User: The target is a DUF3783 domain-containing protein from Lachnospiraceae: MIKTNGEQVLLYGMKDLEKERRLKGILIRMGVRIKNVSFTQCGEKVGYLAGIKGFEPNVSMEEKEPVQEEMMILKGFSNMRLDLLLKEMKKNNARVDLKAIITENNQHWNLWELSEELRKEHEAMKQS

The starting minibinder is: SEEEERELRKELARLKKLAEKYRRLYRLYLQGRLPKEEYGKVEKNFDEYIEVLERIKDIEAEL

Computed backbone of the complex, before any changes:
């Protein structure tokens, strides 16, 4: 029998080691699985990185610069658990600007594609 | 008192509904499904969203 905890966070490109420690502390206390994503995996689909069935590793080799921004990708959070996560992140000064929930659409994107969309959304939100 | 508890439960119901409203917008934003005309609401309301969540926690602890 395979049992899965549905809650997972993919962390990419954290630049501030103290903030990363605080954020991981929150996730560990909440019982959320943490997947650290390497800068060499930008070409991998989000679905593959998150362990979703039906995704294969990308075998193509691209000479493209890694995504330069930190990102946080959420999988399996209920409304109550998302509330808790966001409260704890604010309380602990663990802000990550580029955040996403995995969807049927974005699970098929690699990190370059996802980061471009998140960057646009974040800038549009801040300008409002 | 019973009156104080009743007022707290009334406020709790109001805050929970407000939290649902803010959460729905933020969740759509995280999913990339929020219409662009709603983006300003997400930014403007985020601090209030967190404050509402904290107030809910405080009230529940008193009940």

Reply: All structures and binding effects here are computed rather than measured.

User: How does Q31F+F46W+Y49N in the binder alter binding?

Reply: It sharply erodes predicted binding. No reliable pose emerges, so the starting design remains the parent. Y49 hydrogen-bonds to target D83 and rests on L86, and asparagine may be too short to do both.

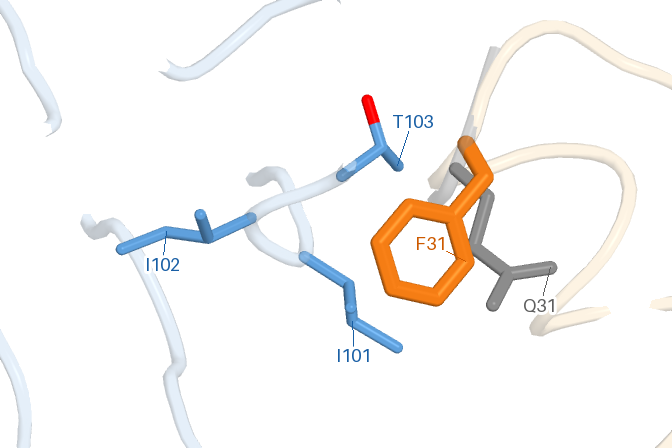
Q31F overlaid on the parent's pose near target I101, I102 and T103, with the old side chain gray, the new one orange and the target blue. Only one of the repeated predictions is pictured each time, with dashes for its possible hydrogen bonds; the text follows the consensus of the predictions, so the two can differ.

User: Is R23H+L30D+F46Y predicted to bind more strongly?

Reply: No, far more weakly, with no dependable placement. The parent's R23 forms a salt bridge with target D83, while its L30 nestles against target L82, K99 and I101. Burying aspartate in that largely nonpolar patch is probably costly.

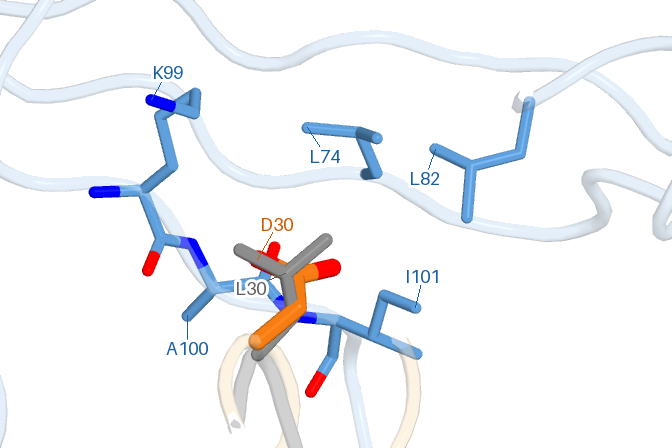
L30D overlaid on the parent's pose near target L82, K99 and I101.

User: Is binding preserved with Q31E+G40K+K57E?

Reply: Preserved and greatly improved, by prediction, making this the parent. On helix 2, K57 only grazes target K87, whereas E57 forms a salt bridge with it. E31 keeps glutamine's contacts with target I101 and T103, and K40 just brushes target M125. Replacing repulsion with attraction at 57 plausibly helps, though no change is tested alone.

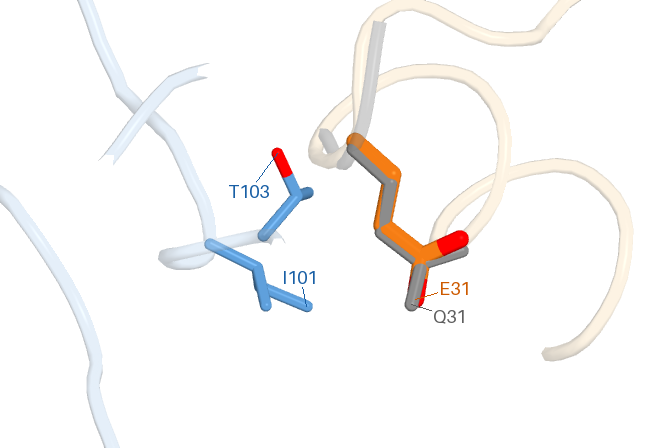
Q31E beside target I101 and T103.

User: What does R23M+Y29K+L30A do to binding?

Reply: Modelled binding falls steeply, and the pose is uncertain. On helix 1, methionine cannot reproduce R23's salt bridge to target D83, and alanine likely underfills L30's site. The Y29 ring against target M125 also goes.

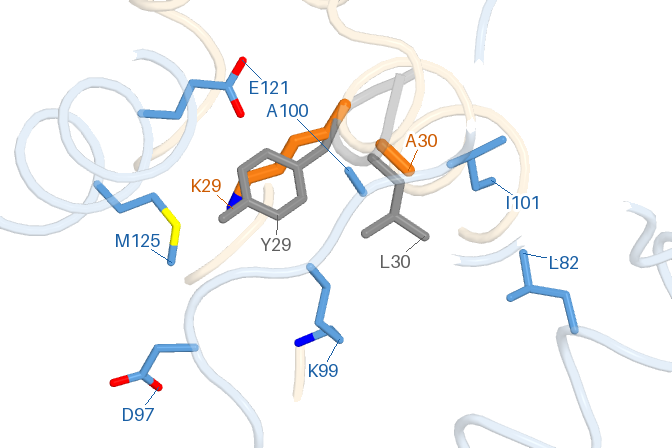
L30A+Y29K overlaid on the parent's pose near target L82, I101 and M125.

User: Is E43A+F46L+L53A expected to bind more tightly?

Reply: No, much more weakly. A43 loses the salt bridge to target R95, L46 loses contact with target L86, and A53 no longer reaches target D83 and K87. The binder's Y49 and I50 also come off L86, suggesting looser packing along helix 2.

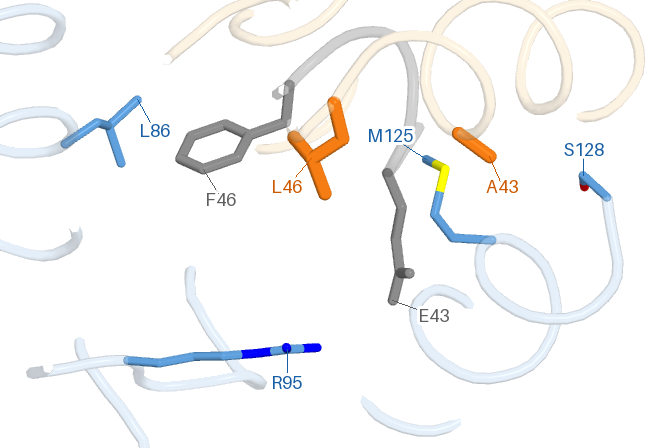
E43A+F46L with target L86, R95 and M125.

User: Does binding hold up with Y26L+E31M+Y39F?

Reply: No, predicted binding is greatly reduced. L26 still meets target L86 but loses tyrosine's packing and hydrogen bond with target K99. M31 and F39 keep the old contacts, and F39 adds target M125, so position 26 is the likeliest cause.

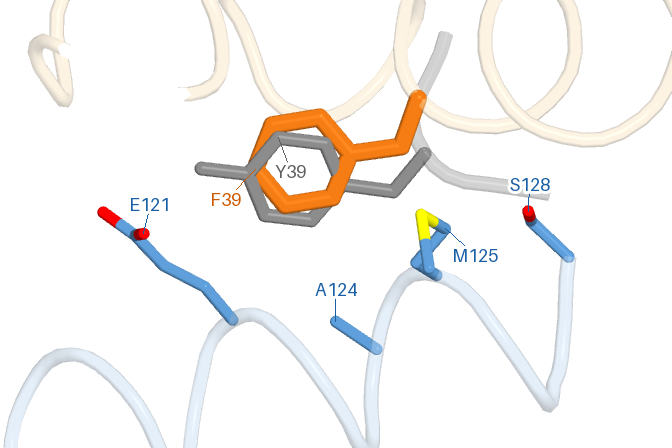
Y39F beside target E121, A124 and M125.

User: Briefly, how does R23L+E31Q+L53K affect binding?

Reply: It severely weakens computed binding. L23 stays against target N79 and D83 but loses arginine's hydrogen bond and salt bridge. K53 trades leucine's packing for its own bridge to D83, apparently without compensating. Q31 touches the same residues as E31.

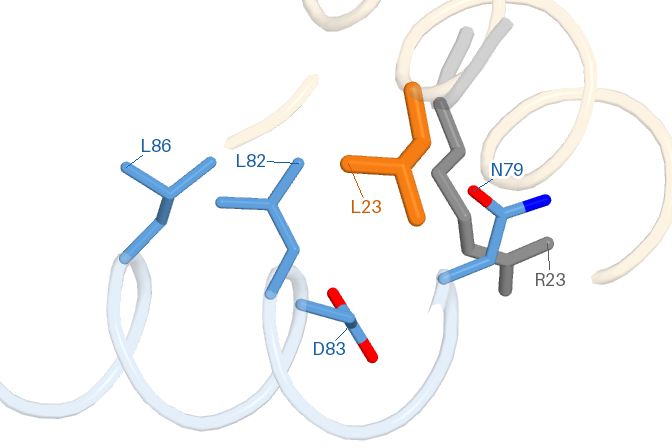
R23L beside target N79, L82 and D83.

User: Is R23Y+G32M+L53F predicted to bind more strongly?

Reply: No, far more weakly, with no convincing pose. R23 and L53 both lie against target D83, where aromatic rings may fit poorly. Methionine could also strain the binder's loop at G32.

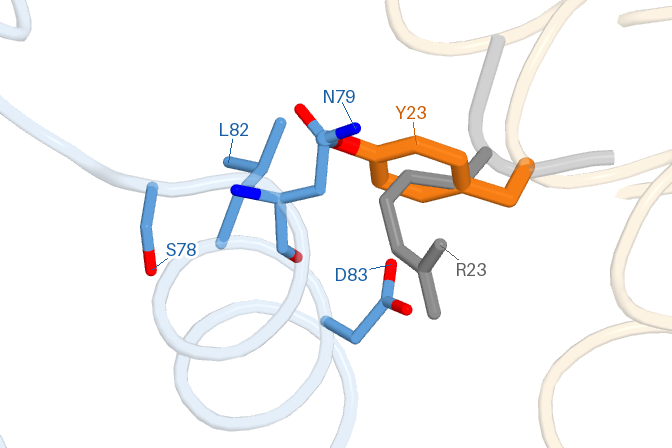
R23Y near target N79, L82 and D83.

User: Is binding retained with Y26D+R27I+E43W?

Reply: No, it drops heavily in the model, which cannot place the binder reliably. The changes remove the side chains that bond to target K99, the F77 backbone and R95, respectively. Any of these losses could matter.

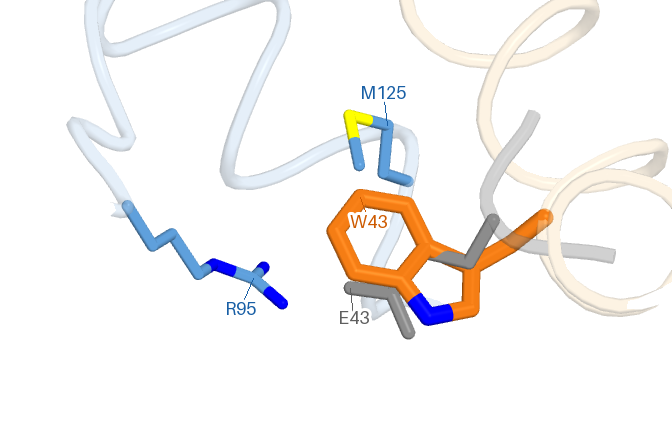
E43W overlaid on the parent's pose near target R95 and M125.

User: How does E7R+R27K+L53V change binding?

Reply: It boosts predicted binding and becomes the parent. K27 hydrogen-bonds to target N79 instead of the F77 backbone, while still lying against target L82 and I101. V53 keeps leucine's contacts with target D83 and K87, and position 7 has no lasting contact before or after. The contacts do not clearly explain the gain.

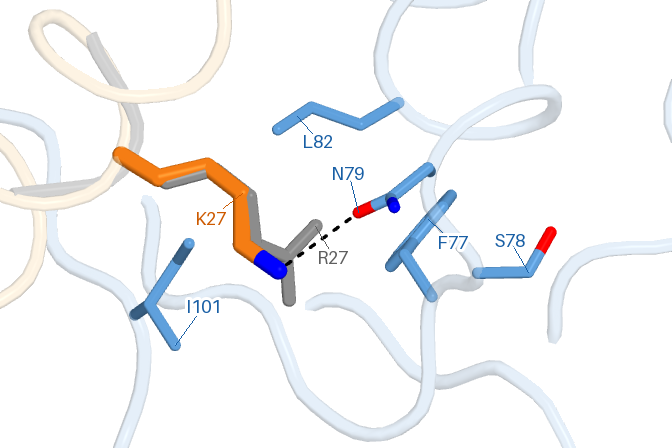
R27K with target F77, N79, L82 and I101.

User: Is L30F+Y39K+E43A expected to bind better?

Reply: No, far worse, and its placement is unresolved. Phenylalanine may crowd L30's site between target L82 and I101, while lysine probably covers target A124 and M125 less well than Y39 does.

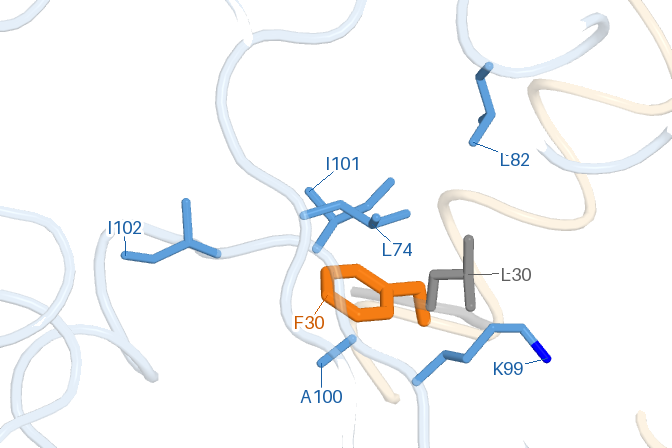
L30F overlaid on the parent's pose near target L82, K99 and I101.

User: Is binding preserved with Y29F+F46K+V53A?

Reply: No, predicted binding is much reduced, without a trustworthy pose. F46 skims target K90, so lysine there may be repelled. Alanine shortens the side chain lying on target D83 and K87, and position 29 loses its hydroxyl near target E121.

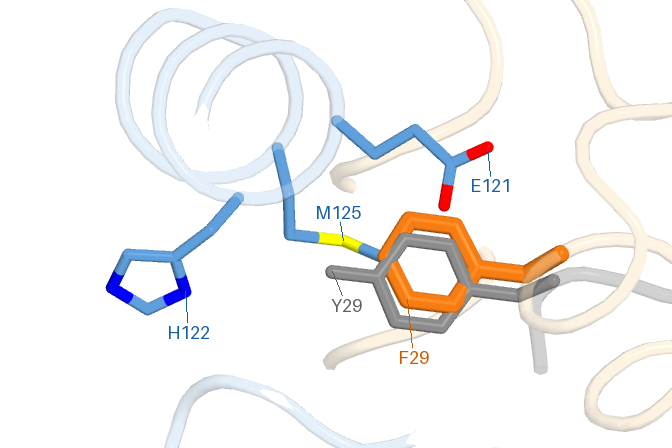
Y29F overlaid on the parent's pose near target E121, H122 and M125.

User: What is the effect of Y49R+I50D+E57D?

Reply: It badly erodes modelled binding, leaving the pose in doubt. Y49 and I50 cover target L86, a hydrophobic side chain that charged replacements probably suit poorly. The shorter D57 may also struggle to reach target K87.

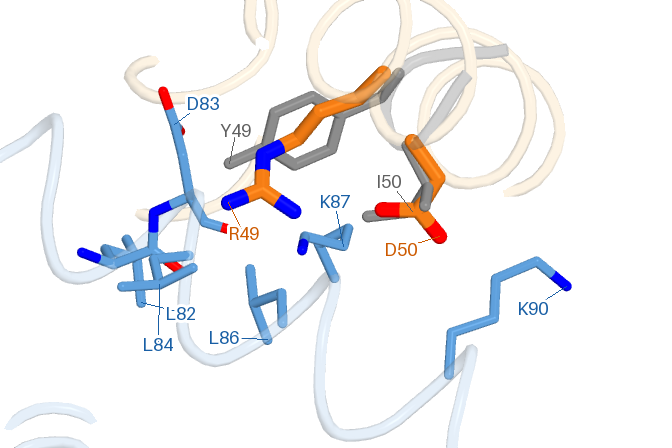
I50D+Y49R overlaid on the parent's pose near target D83, L86 and K87.

User: Is R23N+D47S+Y49F predicted to bind more strongly?

Reply: No, far more weakly, and in a different pose. N23 hydrogen-bonds to target N79 but lacks the bridge to D83, and S47 loses the bridge to target K90. F49, without the hydroxyl that bonds to D83, sits on target L82. Those polar links may help set the parent's orientation.

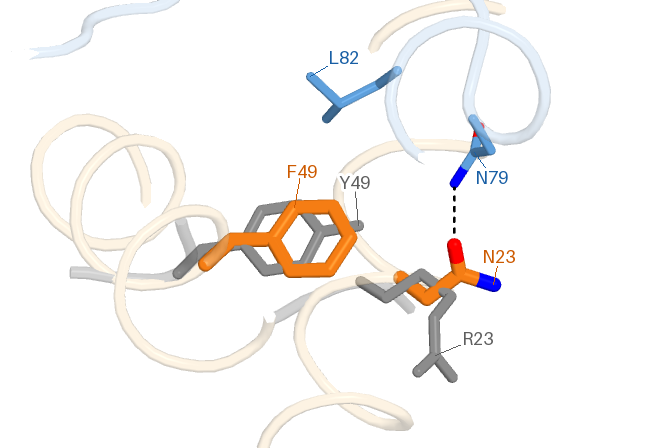
R23N+Y49F near target N79 and L82, with the parent overlaid on the new pose.

User: Is binding maintained with R23A+I50R+E57I?

Reply: No, computed binding falls sharply, and no pose is credible. A23 and I57 cannot form the parent's salt bridges with target D83 and K87. R50 also brings a likely unwelcome positive charge near target K87 and K90.

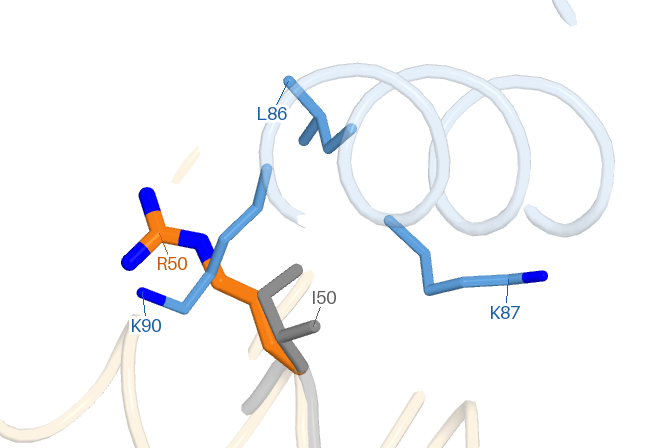
I50R overlaid on the parent's pose near target L86, K87 and K90.

User: How does R23Q+G32L+F46Y affect binding?

Reply: Predicted binding is far weaker, with no settled placement. Glutamine can hydrogen-bond but lacks R23's charge for pairing with target D83. G32 and F46 hardly meet the target, so changing them might add crowding or disturb the binder's shape.

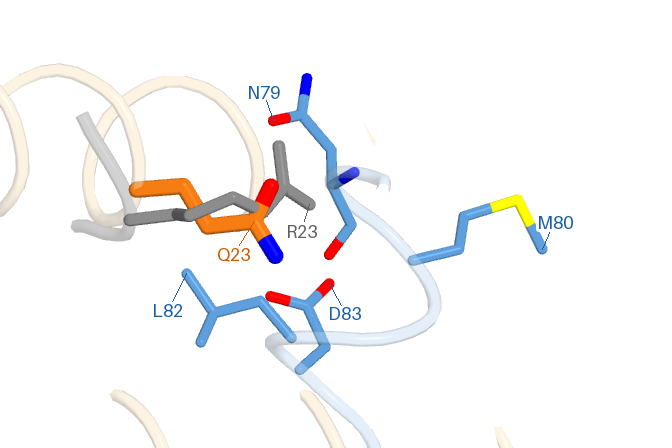
R23Q overlaid on the parent's pose near target N79 and D83.

User: Is K27S+G32K+I50D expected to bind more tightly?

Reply: No, much more weakly, and the pose is unreliable. Serine is probably too short to span target N79, L82 and I101 as K27 does. Despite nearby target K87 and K90, aspartate likely cannot replace I50's hydrophobic contact with target L86.

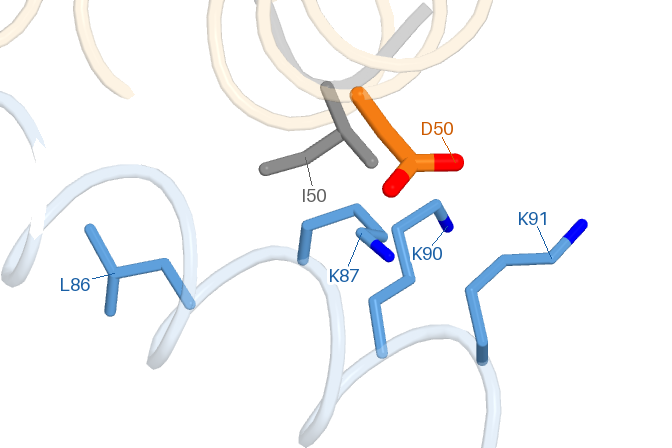
I50D overlaid on the parent's pose near target L86, K87 and K90.

User: Which design is best overall?

Reply: The one carrying Q31E+G40K+K57E from round three and E7R+R27K+L53V from round ten, predicted to bind far better than the start: SEEEERRLRKELARLKKLAEKYRRLYKLYLEGRLPKEEYKKVEKNFDEYIEVVERIEDIEAEL

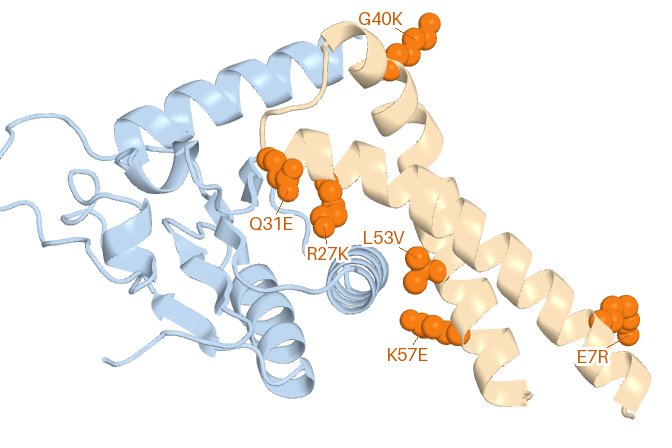
The final complex, with the target pale blue, the binder pale orange and side chains that differ from the start as orange spheres.

User: What does this target want from a binder?

Reply: The predictions favor hydrophobic packing bordered by complementary charges, though every round combines changes, so individual roles are inferred.

On helix 1, they favor leucine at 30 against target L82 and I101, with a backbone hydrogen bond to I101. Arginine at 23 pairs with target D83, tyrosine at 26 bonds to target K99, and a long basic side chain at 27 reaches target N79 and I101. The binder's Y29 and Y39 cover target M125.

On helix 2, they favor tyrosine at 49 for target D83 and L86, isoleucine at 50 for L86, and valine or leucine at 53. Acidic residues at 47, 54 and 57 meet target K90, K91 and K87, respectively.

The predictions argue against replacing R23, resizing L30, putting charge at 30, 46, 49 or 50, trimming 53 to alanine, or adding bulk at the loop's G32.